The target is an archaeal Nitrosopumilus output domain-containing protein.

Target sequence: MIRYTNNDLLHKALVCLAIETALIEIGKPVYDKVLNDLFEKYHCYLTDCYEHPEYLNEVLRGLYGNSHEVIVKSIKKQLEEFSYKKPVERFLQAISQ

Starting nanobody, numbered sequentially along the chain: QVQLQESGGGLVEAGGSLRLSCLGSGLTFSSYIFGWFRQAPGKEREFVASISSSGGSTNYADSVKGRFTISRDNAKNTVYLQMSSLKPEDTAVYYCAGISRSNGDVWGQGTQVTVSS

Here is the predicted structure of the unmutated complex.
Amino acid sequence: MIRYTNNDLLHKALVCLAIETALIEIGKPVYDKVLNDLFEKYHCYLTDCYEHPEYLNEVLRGLYGNSHEVIVKSIKKQLEEFSYKKPVERFLQAISQ
Amino acid sequence: QVQLQESGGGLVEAGGSLRLSCLGSGLTFSSYIFGWFRQAPGKEREFVASISSSGGSTNYADSVKGRFTISRDNAKNTVYLQMSSLKPEDTAVYYCAGISRSNGDVWGQGTQVTVSS
Repeated sequence: MIRYTNNDLLHKALVCLAIETALIEIGKPVYDKVLNDLFEKYHCYLTDCYEHPEYLNEVLRGLYGNSHEVIVKSIKKQLEEFSYKKPVERFLQAISQ
Repeated sequence: QVQLQESGGGLVEAGGSLRLSCLGSGLTFSSYIFGWFRQAPGKEREFVASISSSGGSTNYADSVKGRFTISRDNAKNTVYLQMSSLKPEDTAVYYCAGISRSNGDVWGQGTQVTVSS
């Protein structure tokens, strides 16, 4: 993963906000469970998922199996208007695998 | 065009509080997602907090969670950072920045926050 410049920090803020929004909209229990598993499995926080989208993907798959695609779709919807930005597009591709 | 101007920085004792403001001017403030960022001397700039265009969703770096609150007042074209329980490690230049659908990034000039022990 490319190290962040100052401009990349704004894209990180945007992506992290989208993840949080998507999880909370589905439900507080989903939000709490995802955050707990990120910490238990990878010792990381939601804000680390921009740099490690694979961690988010693995936690979602582990918790929800194929149904994790509903959550990924929600995150994509939060970010679709910004997908023309390269760092956002890369993040979206990474969580879609 | 959107322009951002921070204010409210200064010298404060550890454990104290400070409220930063970021005044936007431009076409459509309410369409922007905003964040606060900070840069300590000799360190890379880091994410502090972000807020959705409506103000309904927020996100925080772990180092400030529970101590800092981001908010916005779209009627006043202003984003705020309420800082509480300040520590010397919070000493930095604080920047606000925003992004909208069609525009590139916009950054403020920064405001210095110094937390003395």

All structures and binding outcomes here are computed predictions, with no experiment behind them.

Q: Is the pair S53R and R101K likely to harm binding? In the binder, S53 of CDR2 has no steady contact, while R101 of CDR3 rests on the target's E81 and makes a backbone hydrogen bond to its Y84.

A: No, it is predicted to help, and this variant becomes the working design. R53 forms a salt bridge with the target's E81, while K101 only brushes E81, F82 and Y84. The new charge pair is the likelier cause, though the swaps come together.

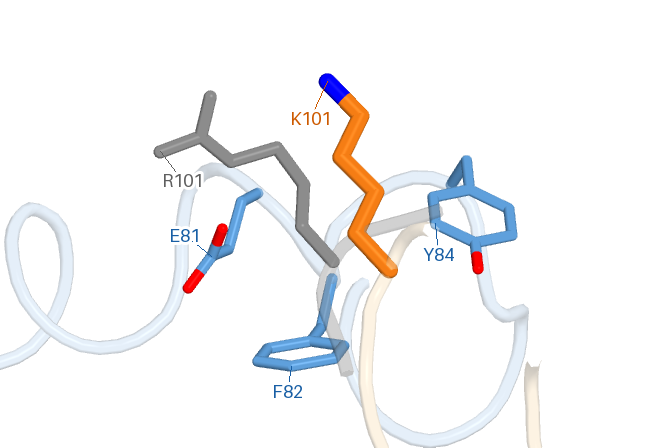
R101K beside the target's E81, F82 and Y84, with the old side chain gray, the new one orange and target residues blue. Dashes in these pictures mark polar contacts in a single prediction; the text follows the consensus of the predictions, so the two can differ.

Q: Do S57T and D105R affect binding? S57 in CDR2 hydrogen-bonds to the target's T21, and D105 in CDR3 lies against its L10.

A: They seem to: predicted binding weakens greatly, and both are dropped. No reliable pose emerges, so contacts cannot explain the loss, though reversing a charge near the target's K85 is a plausible cause.

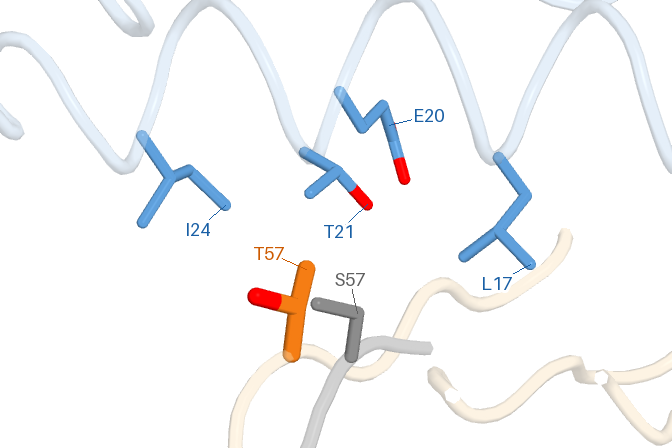
S57T with the target's L17, E20, T21 and I24.

Q: Is a variant with F34M in CDR1 and N103E in CDR3 worth pursuing? Neither original residue touches the target steadily.

A: Yes, it is predicted to bind better, and both swaps join the working design. The new residues make no steady contact either. The binder's K101 now settles against the target's E81, but any effect of the swaps appears indirect.

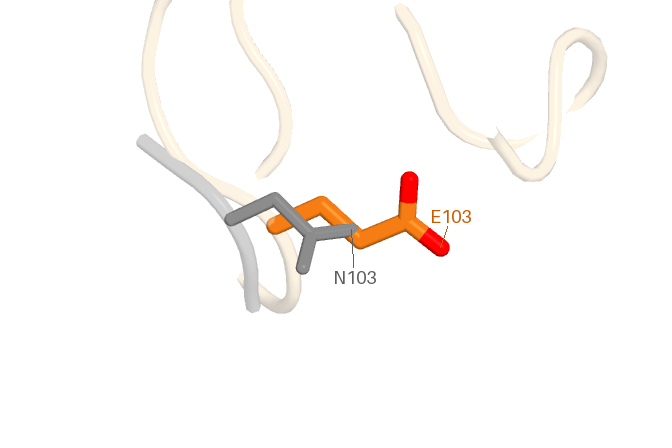
N103E, with no target residue near enough to draw.

Q: Does S50W with T58M retain, exceed or fall short of the working design's binding? In CDR2, S50 sits against the target's A13 and hydrogen-bonds to its backbone, while T58 grazes the target's L17 and E20.

A: It falls far short in the prediction. W50 reaches the target's L10, L14 and L17, M58 has no steady contact, and the pose shifts. The binder's F37 loses the target's L9, and its F47 loses A13 and T47. Tryptophan probably needs more room than this spot offers.

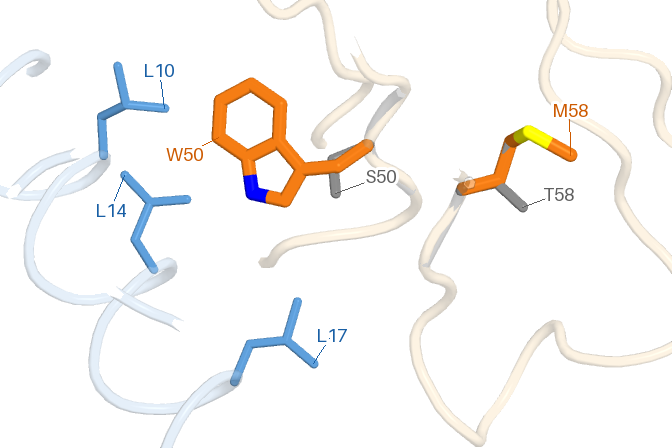
S50W and T58M near the target's L10, L14 and L17, with the old binder overlaid on the new pose.

Q: I only have budget for variants that improve binding. Does I99W with D105V qualify? In CDR3, I99 contacts the target's F82 and K85, while D105 touches its L10 and forms a salt bridge with K85.

A: It doesn't; predicted binding drops sharply. The variant has no dependable pose to inspect, but valine cannot keep the salt bridge, and tryptophan may crowd the interface.

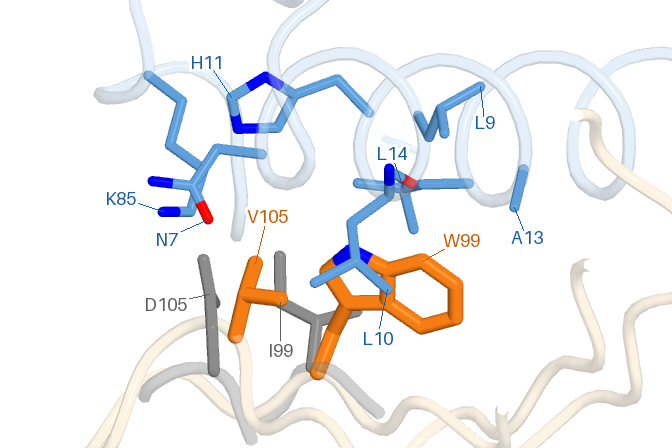
I99W and D105V overlaid on the earlier pose, with target residues including L10, L14 and K85.

Q: Are the CDR2 swaps I51Y and N59R likely to be harmful? I51 skims the target's L17, while N59 lies against its C16, L17 and E20 and hydrogen-bonds to E20.

A: Yes, binding is expected to weaken. Y51 stays peripheral, and R59 keeps the same neighbors without the hydrogen bond. The binder's S50 loses the target's A13, and its F47 loses T47. Arginine might seem suited to a nearby glutamate, but no salt bridge forms, and the bulk of either swap may disturb the fit.

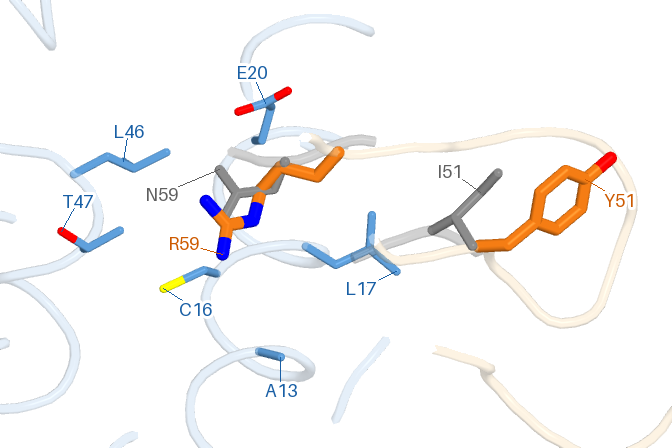
N59R and I51Y with target residues including C16, L17 and E20.

Q: Tell me whether S50E with I51L affects binding. The binder's S50 hydrogen-bonds to the backbone of the target's A13, and I51 only just reaches the target's L17.

A: It seems to: modelled binding is much weaker. E50 contacts the target's A13 and L17 and hydrogen-bonds to the L17 backbone, while L51 remains marginal. However, the binder's F37 loses the target's A13, F47 loses T47, and S57 loses its hydrogen bond to T21. A larger, charged side chain probably fits poorly on this nonpolar patch.

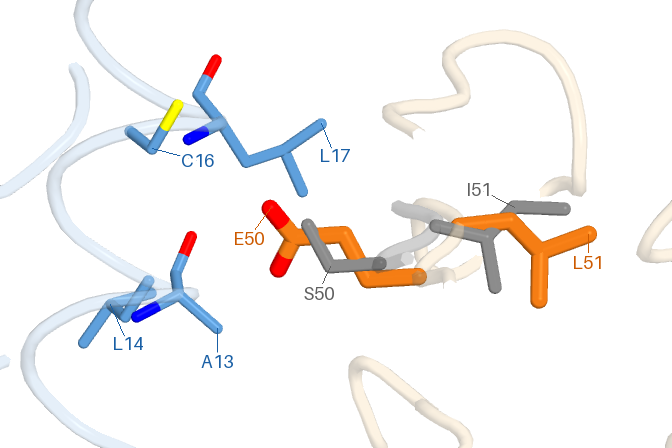
S50E and I51L with the target's A13, L14, C16 and L17.

Q: Is S50A with S52D worth pursuing? In CDR2, S50 holds the backbone of the target's A13, and S52 lightly touches the target's L17.

A: Not for binding; the prediction is about unchanged, and the working design stays as it is. A50 and D52 make only glancing contacts. The serine's hydrogen bond looks dispensable, unless the swaps offset each other.

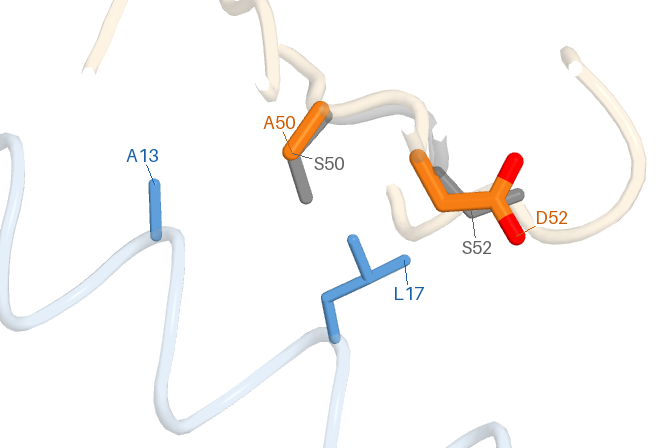
S50A and S52D with the target's A13 and L17.

Q: Does N59D with D105P match, exceed or fall short of the working design? The binder's N59 hydrogen-bonds to the target's E20, and its D105 pairs with the target's K85.

A: Its predicted binding falls far short, with no trustworthy pose. Chemistry alone suggests that D59 could repel the target's E20, while proline removes the salt bridge and constrains the CDR3 backbone.

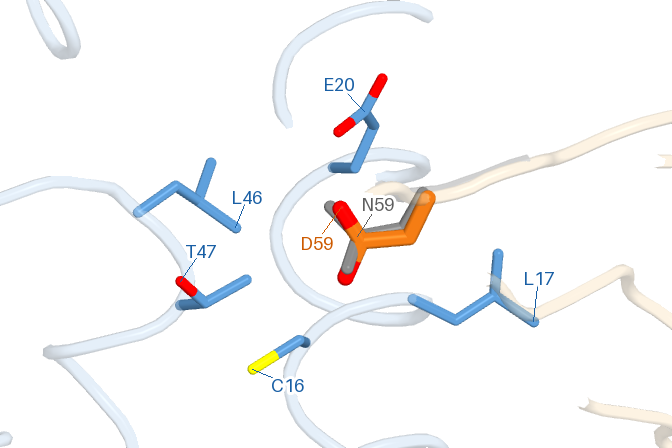
N59D overlaid on the earlier pose, with target residues including C16, L17 and E20.

Q: If I can only afford improvements, does I33M with D105T qualify? I33 in CDR1 leans on the target's F82, and D105 in CDR3 engages its L10 and K85.

A: It doesn't; computed binding goes down. M33 contacts the target's A13, L14 and L17 instead of F82, and the binder's S50 loses A13. T105 keeps the target's L10 and hydrogen-bonds to its N7, but gives up the salt bridge. The new contacts apparently do not repay those lost.

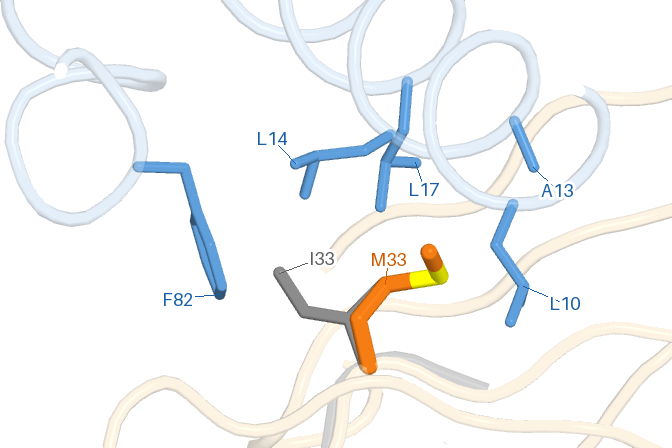
I33M with the target's L10, A13, L14, L17 and F82.

Q: Is N59R with A97I likely to harm binding? The binder's N59 sits against the target's C16, L17 and E20, and A97 in CDR3 against the target's L10.

A: Yes, the predicted harm is large. I97 still touches L10, but the pose moves and R59 hydrogen-bonds to the target's Q78 instead. The binder's F37 and F47 lose the target's L9 and T47, respectively. Either larger side chain could be pushing the binder out of place.

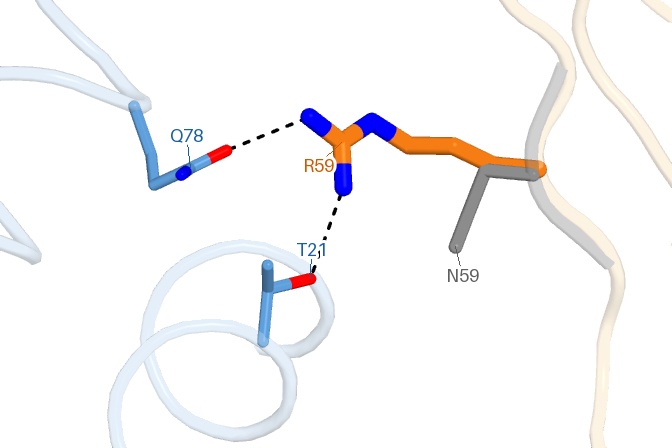
N59R near the target's T21 and Q78, with the old binder overlaid on the new pose.

Q: Do S50D and S52R change how the nanobody binds? Its S50 hydrogen-bonds to the backbone of the target's A13, and its S52 brushes the target's L17.

A: They seem to: predicted binding is far weaker. D50 lies against the target's A13 and L17, and R52 against L17 and T21, while the binder's N59 loses its hydrogen bond to the target's E20. As with S50E, placing a charge on a nonpolar surface may be costly, though R52 could contribute.

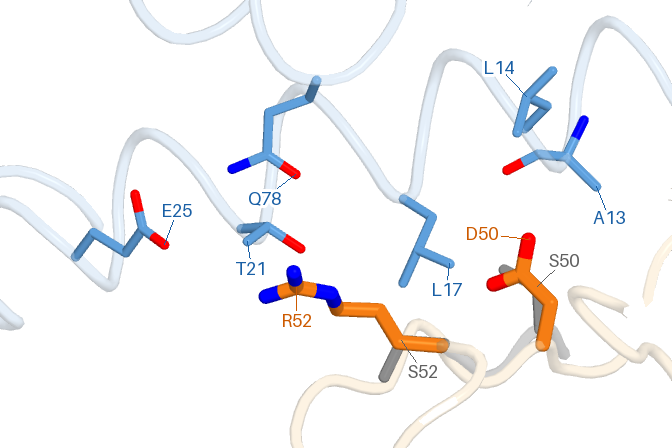
S50D and S52R with target residues including A13, L17 and T21.

Q: Is the S50A and N59A variant worth pursuing? The binder's S50 and N59 hydrogen-bond to the target's A13 backbone and E20, respectively.

A: Yes, it is predicted to bind better and becomes the working design. Both hydrogen bonds go, and A50 only grazes the target. A59 still fits against the target's C16, L17 and E20, and the binder's F47 gains contact with C16. Small nonpolar side chains may sit more comfortably on this helix. The earlier neutral variant containing S50A hints that N59A matters more, without isolating it.

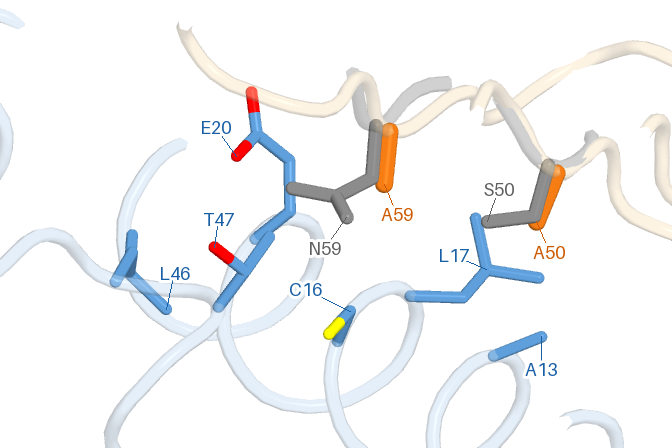
N59A and S50A with target residues including A13, C16, L17 and E20.

Q: Does T58I with D105P retain, exceed or fall short of the working design's binding? The binder's T58 skims the target's L17 and E20, and its D105 contacts the target's L10 and K85.

A: It is predicted to fall far short. I58 remains marginal, while P105 touches the target's N7 and L10 but cannot pair with K85. The binder's R45 also loses its hydrogen bond to the target's N6. Every variant replacing D105 has fared worse, which suggests the aspartate matters, although it never changes alone.

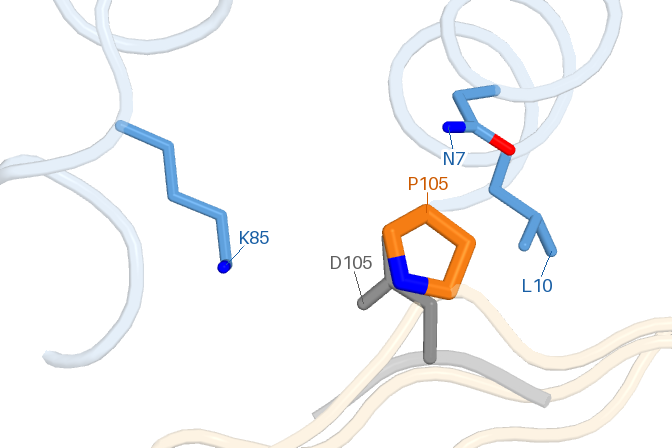
D105P with the target's N7, L10 and K85.

Q: My budget covers only gains in binding. Does S52I with R53E qualify? In CDR2, S52 grazes the target's L17, and R53 forms a salt bridge with its E81.

A: It doesn't; modelled binding declines. I52 makes firmer contact with L17, but E53 puts a negative charge beside the target's E81, and the binder's D105 loses its salt bridge to K85. Repulsion and lost charge pairs probably outweigh the added packing.

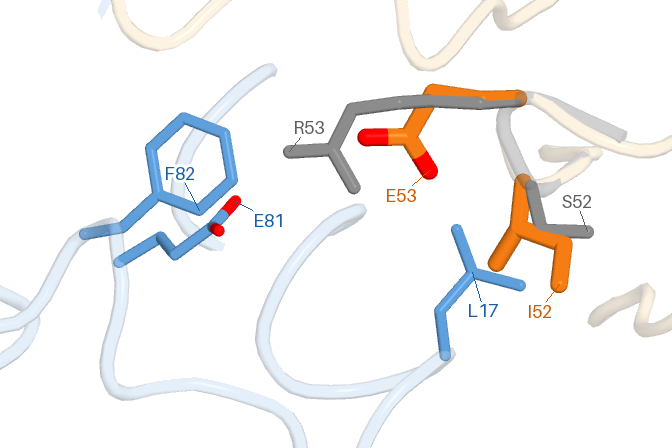
R53E and S52I with the target's L17, E81 and F82.

Q: Are R53N and I99L likely to be harmful? The binder's R53 pairs with the target's E81, and its I99 rests on the target's L14 and F82.

A: Yes, predicted binding is weaker. N53 has no steady contact, and L99 keeps F82 but loses L14. The binder's I33 also loses F82, and its D105 no longer pairs with K85. Both the missing charge and leucine's different branching may contribute.

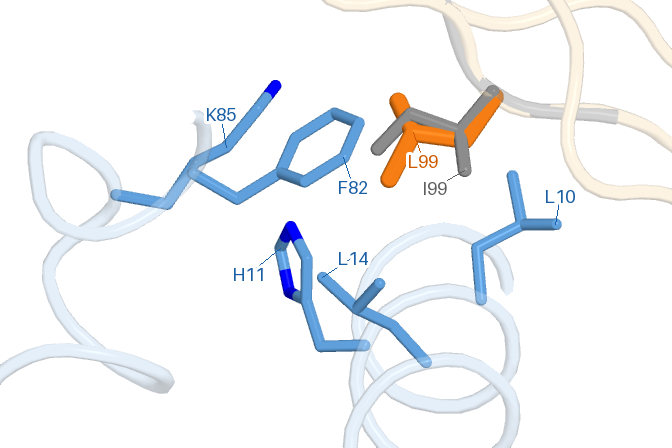
I99L with the target's L10, H11, L14, F82 and K85.

The best design overall carries F34M, S50A, R101K, N103E, S53R and N59A. It has a confidently modelled interface and is predicted to bind far better than the starting nanobody.

Final sequence: QVQLQESGGGLVEAGGSLRLSCLGSGLTFSSYIMGWFRQAPGKEREFVAAISRSGGSTAYADSVKGRFTISRDNAKNTVYLQMSSLKPEDTAVYYCAGISKSEGDVWGQGTQVTVSS

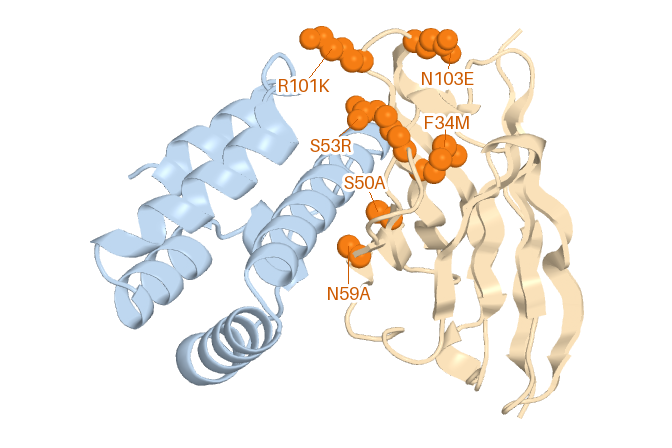
The final complex, with the target pale blue, the binder pale orange and side chains that differ from the start as orange spheres.

The predictions favor a binder that covers the target's nonpolar helical surface, from L9 to L17, and the neighboring F82. The binder's framework residues F37, F47 and W107 supply aromatic packing, with I33, A97 and I99 adding aliphatic contacts. Around this core, the favored design pairs opposite charges: binder E44 with target R3, binder R53 with target E81, and binder D105 with target K85. The binder's R45, S57 and K65 add hydrogen bonds to the target's N6, T21 and Y31, respectively.

At binder positions 50 and 59, the predictions favor small, uncharged side chains, with alanine at both doing best. They disfavor bulk or charge there, and likewise the variants that replace R53, I99 or D105. Because the swaps come in pairs, these preferences are inferences, but new contacts repeatedly fail to improve predicted binding when the framework packing or a salt bridge is lost along the way.